# Designing an antibody Fv against Atlauavirus glutaredoxin

Target, glutaredoxin from Atlauavirus: MYTLYSKLNCSHCKAIENVFDLKNIPYTKKTLGLDFTKVEFMEQFGRTTFPRVVSNEGVVLGGASETVKILKEQGIL

Starting Fv, with heavy chain (HC) and light chain (LC) each numbered sequentially: VH: QVQLVQSGSEVKKPGASVTVSCKASGYTFTKRGIHWVRQAPGQGLEWIGWILPSNGETNYGQKFEDRVSMTRETSISTAYMELRSLRSDDTAVYYCLTLIFSDDSFNAYWGQGTLVTVSS VL: DIQMTQSPSTLSASVGDRVTITCRASQTIYYAVAWYQQKPGKAPNILIYKVSNLINGVPARFSGGGSGTEFTLTISGLQPDDFATYYCQQLYSTHITFGQGTKVEIK

A model of the two together, with the target as the first chain:
Amino acid sequence: MYTLYSKLNCSHCKAIENVFDLKNIPYTKKTLGLDFTKVEFMEQFGRTTFPRVVSNEGVVLGGASETVKILKEQGIL
Amino acid sequence: QVQLVQSGSEVKKPGASVTVSCKASGYTFTKRGIHWVRQAPGQGLEWIGWILPSNGETNYGQKFEDRVSMTRETSISTAYMELRSLRSDDTAVYYCLTLIFSDDSFNAYWGQGTLVTVSS
Amino acid sequence: DIQMTQSPSTLSASVGDRVTITCRASQTIYYAVAWYQQKPGKAPNILIYKVSNLINGVPARFSGGGSGTEFTLTISGLQPDDFATYYCQQLYSTHITFGQGTKVEIK
């Protein structure tokens, strides 16, 4: 189970969402302003961009491209 | 018992610099950002910036980017805000604050404030 | 930067009154708002986080509402301890900003 930290109007967020949906990878989506604040995001991830993907073990995989790369290497994709 | 204790009041001349310190206790200093906020006499609250103590990353308000530096010393759980090229409209009470949150709780803890007076 | 506009600037009320303070954001911030109370000579205290989540220890007479661009702080049954200045704050962007404040005065 992954956690996707996203925002509205974010093409990379939608791209990784689509990958997860198409491959039936279970995830929870959290959306800026609805589920968390920018302060919460900065404290968890530092100065960075959306999306951020976190594994069930709490490991930050990165953004959309980094996540796809890691999951391919792990044989999940 | 989260507590933020700030350094004492300062009187400065225009063109000088000031540094305000903020010593944190009662939580893991490196796990939470420190925000700096000021309040001019009779005025509202104005956000200056933020530092993440674990790695020293900062975000400054646009108004302050050219004049402010935020640092920390993790070994003594202390954050610092330096404001340079002071002018009379920098006279204000300066606060540090931290936000402590979990899945089902939230709080904001403020320092007691530091009055900085800029006068010739 | 996201502008936060409070109204009214000053509000006169009596003990027991129901008062409402409004805060308007210059763009949608969804639920990313906090409310603070400040008494003269003291640092602000947070009352509410993310629209309606009451901070532990804050009296139940305080409540929050709204979403998107319009937010409210309501005090139902105003007490002597509630005469203070109230600020909203947006938490949606990196450069967090405050409203200009609302002073609640005894009538």
């Amino acid at each position: 189970m992954y956690t996707l930290y996203s925002k509205l109007n974010c093409s990379h967020c939608k791209a990784i969402e689509n990958v997860f949906d198409l491959k039936n990878i279970p995830y929870t989506k959290k959306t800026l302003g609805l589920d968390f604040t920018k302060v919460e995001f900065m404290e968890q991830f530092g100065r960075t961009t959306f999306p951020r993907v976190v594994s069930n073990e709490g490991v930050v995989l990165g953004g959309a491209s980094e996540t796809v790369k890691i999951l391919k290497e792990q044989g999940i994709l | 018992q989260v507590q933020l204790v700030q350094s004492g009041s300062e009187v400065k001349k225009p063109g000088a610099s000031v540094t305000v310190s903020c010593k944190a206790s009662g939580y893991t200093f490196t796990k939470r950002g420190i925000h700096w906020v000021r309040q001019a006499p009779g005025q509202g609250l104005e956000w200056i910036g933020w530092i993440l103590p674990s790695n020293g990353e900062t975000n400054y308000g646009q108004k302050f980017e050219d004049r402010v530096s935020m640092t920390r010393e993790t070994s003594i759980s202390t954050a610092y805000m330096e404001l340079r090229s002071l002018r009379s409209d920098d006279t204000a009470v300066y606060y540090c604050l931290t936000l402590i949150f979990s899945d089902d709780s939230f709080n904001a803890y403020w320092g007691q404030g530091t009055l900085v007076t800029v006068s010739s | 930067d996201i502008q936060m506009t409070q109204s009214p600037s000053t509000l006169s009320a009596s003990v027991g009154d129901r008062v409402t303070i409004t805060c308007r954001a210059s763009q949608t911030i969804y639920y990313a708002v906090a409310w603070y109370q400040q008494k003269p000579g003291k640092a602000p205290n947070i009352l509410i986080y993310k629209v309606s989540n009451l901070i532990n220890g804050v009296p139940a007479r305080f409540s929050g509402g709204g979403s998107g661009t319009e937010f409210t702080l309501t005090i139902s049954g105003l007490q002597p301890d509630d005469f203070a200045t109230y600020y909203c704050q947006q938490l949606y962007s990196t450069h967090i900003t405050f409203g200009q404040g609302t002073k609640v005065e005894i009538k």

All structures and binding effects here are computational predictions, not experimental measurements.

## CDR-H2, CDR-H3 and CDR-L1

Relative to the starting design, is the HC L52I mutant a tighter or a looser binder?

Prediction: Neither; affinity is about the same. HC Leu52 only grazes the target's Met42, Glu43 and Gly46, whereas isoleucine rests against Met42. Rearranging this hydrophobic side chain brings no evident advantage, so leucine stays.

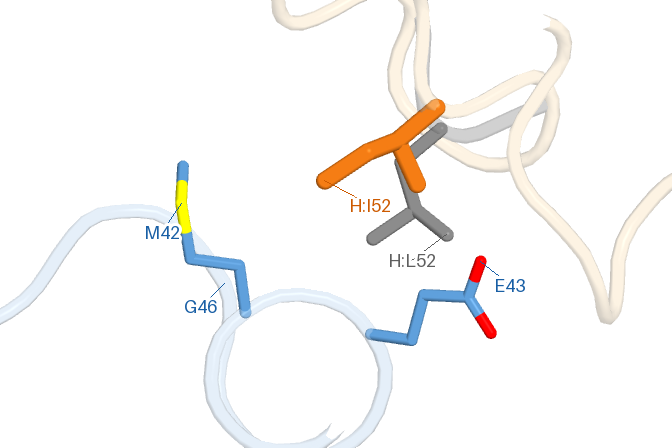
HC L52I beside target Met42, Glu43 and Gly46, with the old side chain in gray, the new one in orange and target residues in blue. Each close-up shows one of several predicted models, with close polar atoms joined by dashes; the discussion ignores those that don't recur across predictions.

True or false: compared with the starting design, HC E57D/D103P with LC A32M alters binding very little.

Prediction: False; binding improves. HC Asp57 forms a salt bridge with target Arg47, replacing glutamate's packing and its hydrogen bond to the Arg47 backbone. LC Met32 lies against target Gly33, Leu34, Phe36 and Thr37, a stretch that alanine hardly reaches. HC position 103 has no lasting contact before or after.

Nearby, LC Tyr92 gains a backbone hydrogen bond with target Lys38, while LC Tyr31 loses its own with target Gly33. The salt bridge and fuller packing may both help, but their effects cannot be separated. All three changes are carried forward.

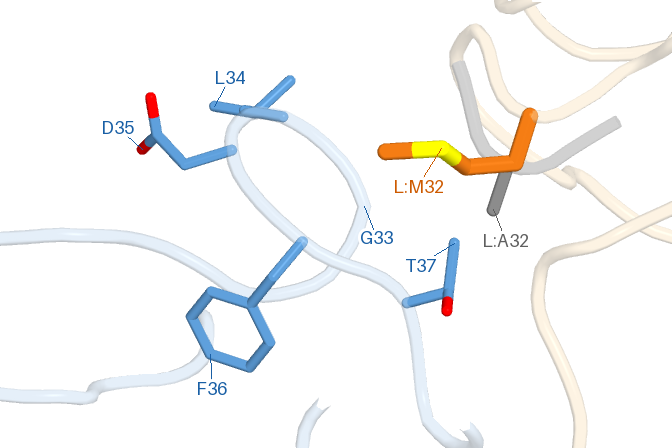
LC A32M with target Gly33, Leu34, Asp35, Phe36 and Thr37.

## The target surface from Gly33 to Glu43

Would you call LC T94L a gain or a loss for binding?

Prediction: Seemingly a loss. LC Thr94 sits against target Lys38, but leucine only skims Lys38, Val39 and Met42, and HC Trp50 loses its packing against target Val39. The larger side chain appears to fit poorly in this setting, and threonine stays.

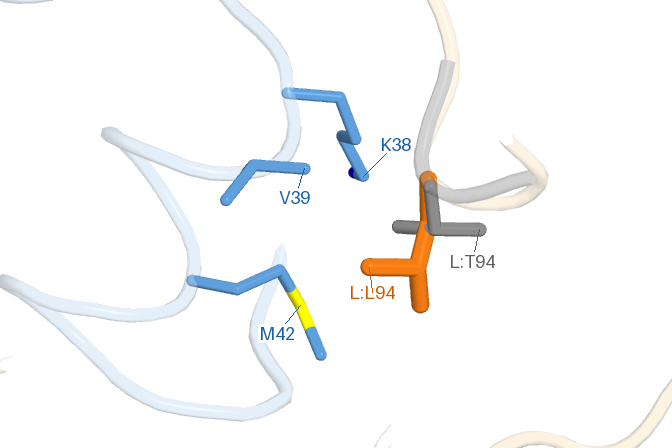
LC T94L with target Lys38, Val39 and Met42.

What is the expected binding outcome of LC Y31I?

Prediction: Probably improved binding. LC Ile31 keeps the contact with target Leu34 and restores the backbone hydrogen bond with Gly33. Because that bond uses main-chain atoms, isoleucine presumably helps indirectly, by letting the loop settle at a suitable angle. This mutant becomes the best design so far.

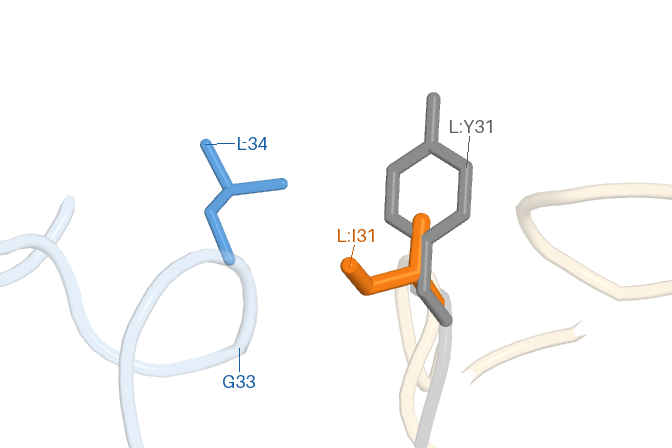
LC Y31I with target Gly33 and Leu34.

Relative to the best design so far, is the HC F106L mutant a tighter or a looser binder?

Prediction: Tighter. Neither residue has a steady contact with the target, but HC Phe101 gains packing against target Val39. The smaller side chain may let CDR-H3 shift toward that hydrophobic spot. The change is kept.

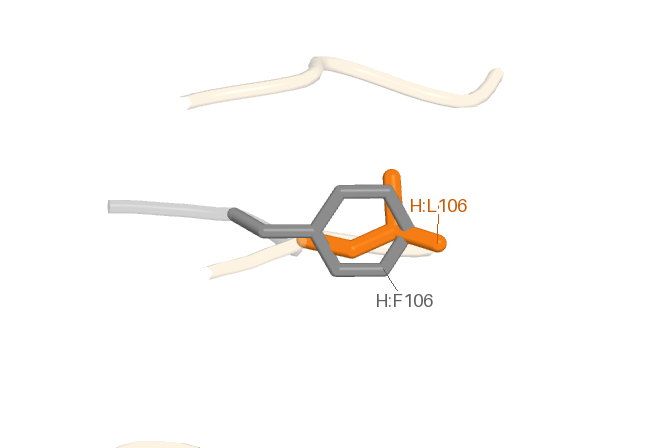
HC F106L, with no target residue close enough to draw.

True or false: compared with the best design so far, HC R32K with LC I31Y/K50Y alters binding very little.

Prediction: False; binding deteriorates sharply. HC Lys32 preserves the salt bridge to target Glu43. LC Tyr50, replacing a lysine with only marginal contacts, meets target Thr37 and hydrogen-bonds to Glu40. However, LC Tyr31 gives up the backbone bond with target Gly33, and HC Phe101 comes away from target Val39. Undoing LC Y31I likely contributes, though the other changes may too. None is kept.

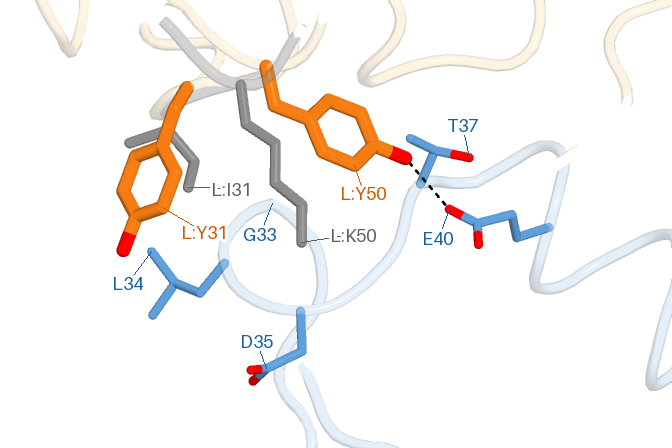
LC I31Y/K50Y with target Gly33, Leu34, Asp35, Thr37 and Glu40.

## The LC loops and their surroundings

In your view, is LC I29V a gain or a loss for binding?

Prediction: Seemingly neither; a wash. Both side chains merely brush target Gly33, so removing one carbon seems to cost little. LC Ile29 stays.

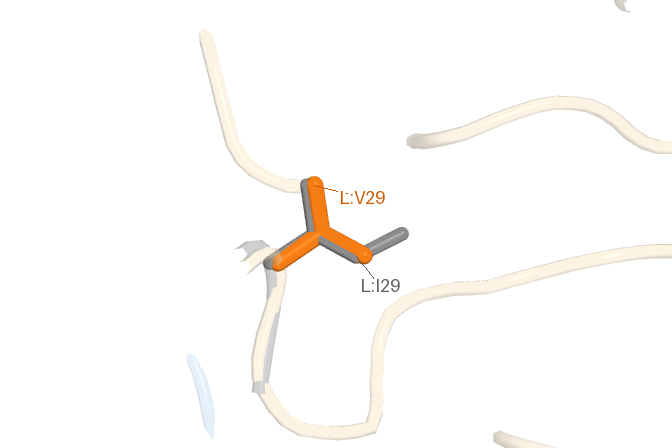
LC I29V, with no target residue near enough to show.

What binding outcome is expected for LC Y92Q?

Prediction: Probably diminished binding. LC Tyr92 lies against target Leu32 and Gly33 and shares a backbone hydrogen bond with Lys38. Glutamine keeps only faint contact with these residues, and the bond between LC Ile31 and target Gly33 also disappears. The broad aromatic ring may brace both LC loops in a way that a flexible, polar side chain cannot. Tyrosine is retained.

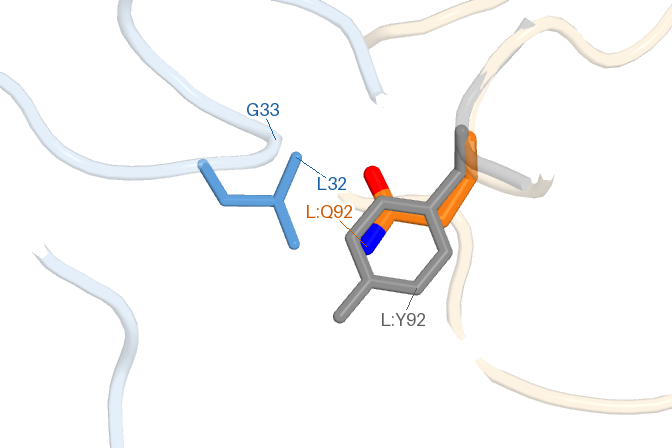
LC Y92Q with target Leu32 and Gly33.

Does the LC V51A mutant bind more tightly or more loosely than the best design so far?

Prediction: Neither; affinity roughly matches. Neither valine nor alanine holds a contact with the target, which fits the lack of effect. The change is not adopted.

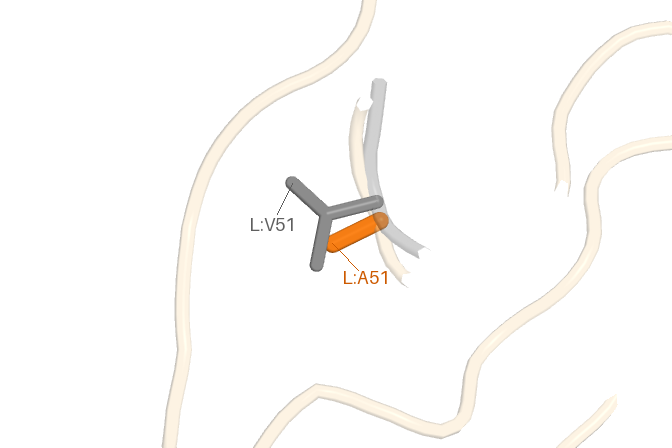
LC V51A, with no target residue within drawing range.

True or false: HC P53A with LC V51A/T94L leaves binding close to that of the best design so far.

Prediction: True. Both alanine sites remain out of steady contact. LC Leu94 now nestles against target Lys38, Val39 and Met42, where threonine engages only Lys38, and HC Leu52 and Asp57 also reach target Met42. Leucine's earlier penalty thus seems to depend on the surrounding sequence, which differs here at several positions. These changes are set aside.

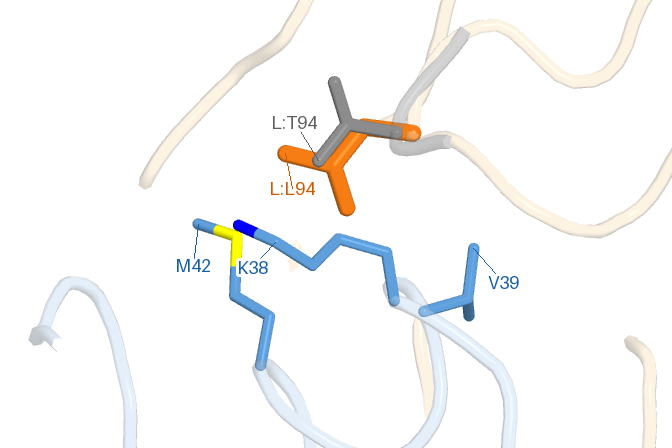
LC T94L in the combined mutant, with target Lys38, Val39 and Met42.

Would you judge LC I96L a gain or a loss for binding?

Prediction: Seemingly a wash. Leucine turns a glancing contact with target Val39 into close packing, and HC His35 joins it there. HC Trp50 and Phe101 already cover this valine, which may leave little to gain. LC Ile96 stays.

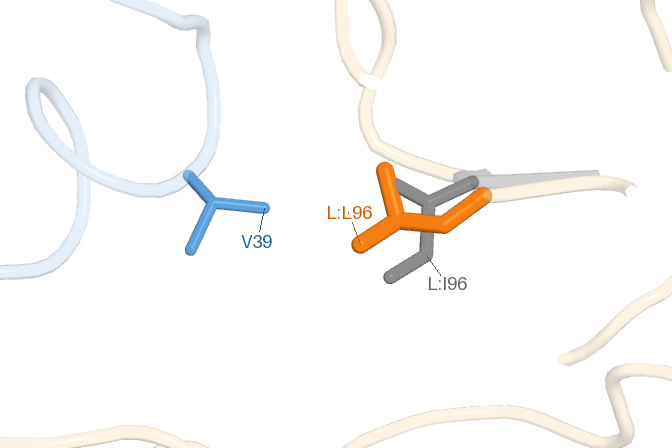
LC I96L with target Val39.

## CDR-H2, the LC framework and CDR-L3

What is the expected binding outcome of HC P53A alone?

Prediction: Probably unchanged binding. Neither residue engages the target consistently, and the loop apparently manages without proline's rigidity. With nothing gained, HC Pro53 remains.

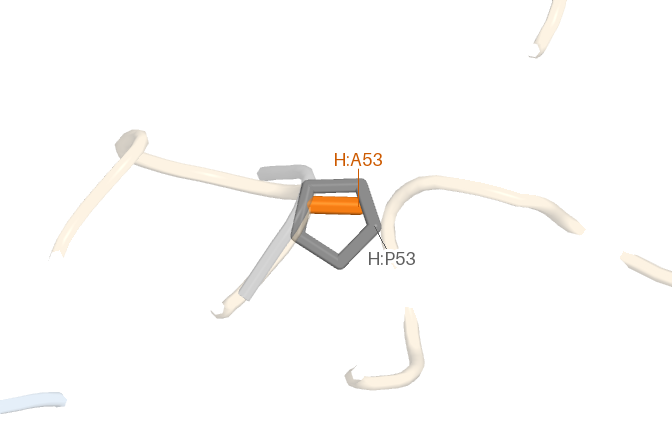
HC P53A, with no target residue close enough to appear.

Relative to the best design so far, is the LC Y49F mutant a tighter or a looser binder?

Prediction: Neither. In the starting design, this framework tyrosine hydrogen-bonds to target Thr37 and Glu40, but by now it only grazes them. Phenylalanine still brushes Thr37, so the hydroxyl appears dispensable. LC Tyr49 is left in place.

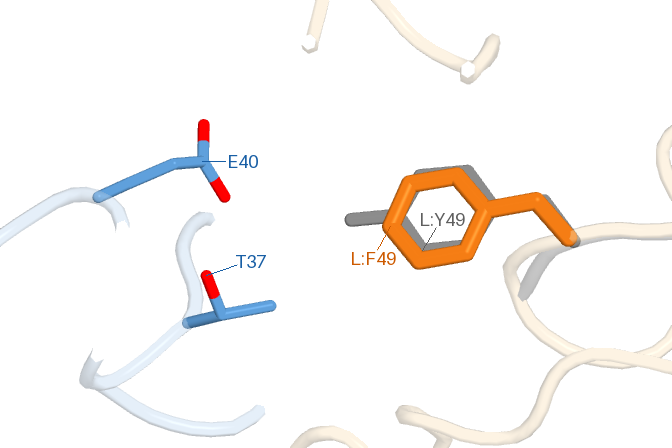
LC Y49F with target Thr37 and Glu40.

True or false: compared with the best design so far, LC I29V/T94L/I96L alters binding very little.

Prediction: True. LC Val29 remains at the fringe of target Gly33, LC Leu94 extends from target Lys38 to Val39 and Met42, and LC Leu96 closes in on target Val39. The HC also gains contacts with target Val39 and Met42, while HC Phe101 loses target Thr37. Added packing again brings no net benefit, and the mutant is dropped.

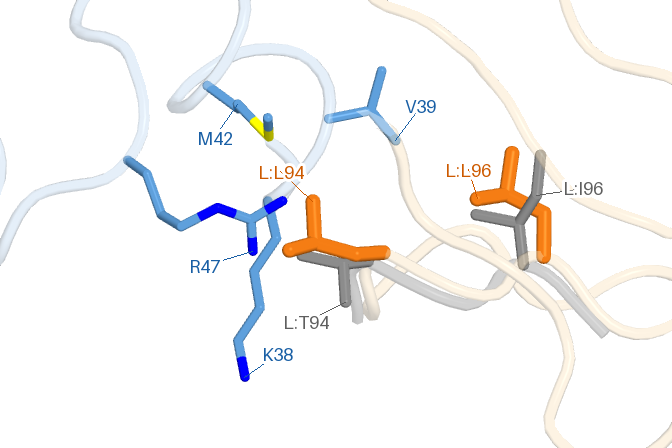
LC T94L/I96L with target Lys38, Val39, Met42 and Arg47.

Do you expect LC L91Y to be a gain or a loss for binding?

Prediction: Seemingly a large loss. LC Leu91 lightly touches target Thr37 and Lys38. Tyrosine presses against Thr37, and LC Tyr92 and Thr94 gain packing too. Yet HC Phe101 loses target Val39, and LC Ile31 loses its backbone bond with target Gly33. The bulky ring may displace the neighboring loops, so leucine stays.

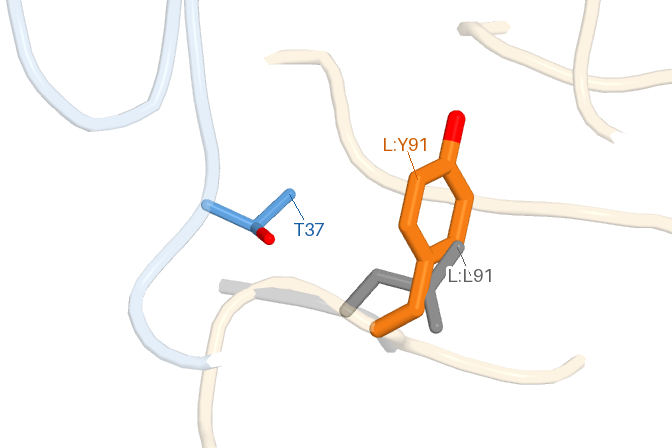
LC L91Y with target Thr37.

What binding outcome is expected for HC L52R?

Prediction: Probably diminished binding. HC Leu52 now rests on target Glu43. Arginine instead hydrogen-bonds to the backbone of target Met42 and Glu43 and lies against Gly46. At target Val39, HC His35 gains contact while HC Trp50 loses it. The new bonds may not repay the cost of partly burying a charge where leucine and isoleucine both fit. The change is rejected.

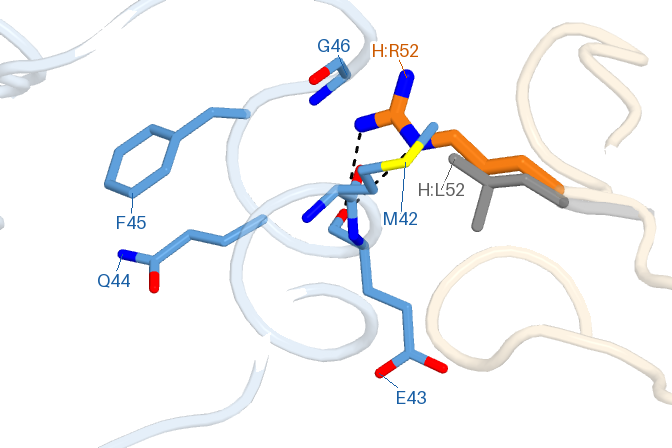
HC L52R with target Met42, Glu43, Gln44, Phe45 and Gly46.

Does HC D57E with LC Y49R/L91F give a tighter or a looser binder than the best design so far?

Prediction: Much looser. Beforehand, HC Asp57 forms a salt bridge with target Arg47, while LC Tyr49 and Leu91 make only slight contacts. The mutant cannot be placed reliably on the target, so its contacts offer no explanation. An aromatic ring at LC position 91 is a suspect, given LC L91Y, but its effect is not isolated. None of the changes is kept.

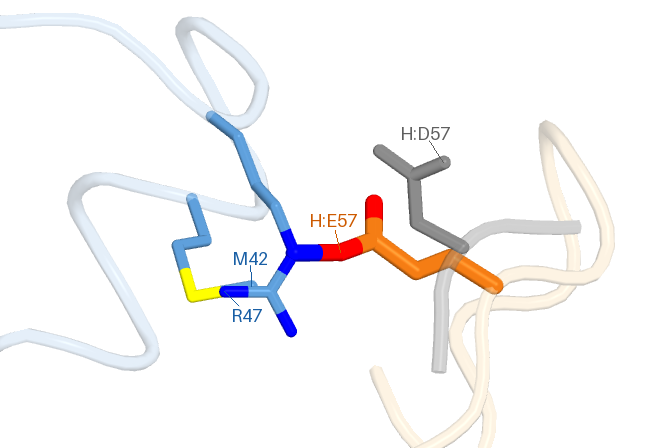
HC D57E with target Met42 and Arg47.

## The whole interface

The best design overall carries HC E57D/D103P/F106L and LC Y31I/A32M. It is predicted to bind far better than the starting design, with a confidently modelled interface.

Final sequence: VH: QVQLVQSGSEVKKPGASVTVSCKASGYTFTKRGIHWVRQAPGQGLEWIGWILPSNGDTNYGQKFEDRVSMTRETSISTAYMELRSLRSDDTAVYYCLTLIFSPDSLNAYWGQGTLVTVSS VL: DIQMTQSPSTLSASVGDRVTITCRASQTIYIMVAWYQQKPGKAPNILIYKVSNLINGVPARFSGGGSGTEFTLTISGLQPDDFATYYCQQLYSTHITFGQGTKVEIK

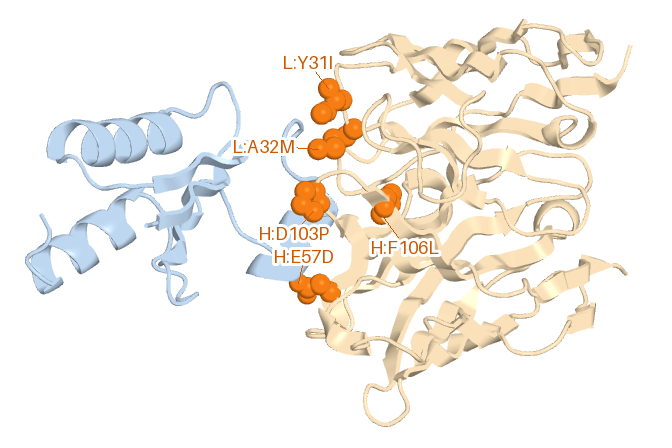
The final complex, with the target in pale blue, the binder in pale orange and side chains that differ from the start as orange spheres.

Along the target's Leu32 to Lys38, the predictions favor hydrophobic packing combined with backbone hydrogen bonds. LC Tyr30 and the long, flexible Met32 supply packing, while the branched LC Ile31 and aromatic LC Tyr92 supply both.

On the target helix, they favor aromatic HC Trp50 and Phe101 around Val39, apparently helped by leucine at HC position 106, with the small LC Thr94 against target Lys38. Complementary charges complete the modelled site: HC Arg32 pairs with target Glu43 and HC Asp57 with target Arg47, supported by backbone hydrogen bonds from HC Gly33 and Thr58.

The predictions argue against an aromatic ring at LC position 91, glutamine at LC 92, a return to tyrosine at LC 31 and arginine at HC 52. Leucine at LC 94 is neutral at best. They favor preserving the backbone bonds and aromatic contacts over crowding more side chains around the target's Val39 and Met42.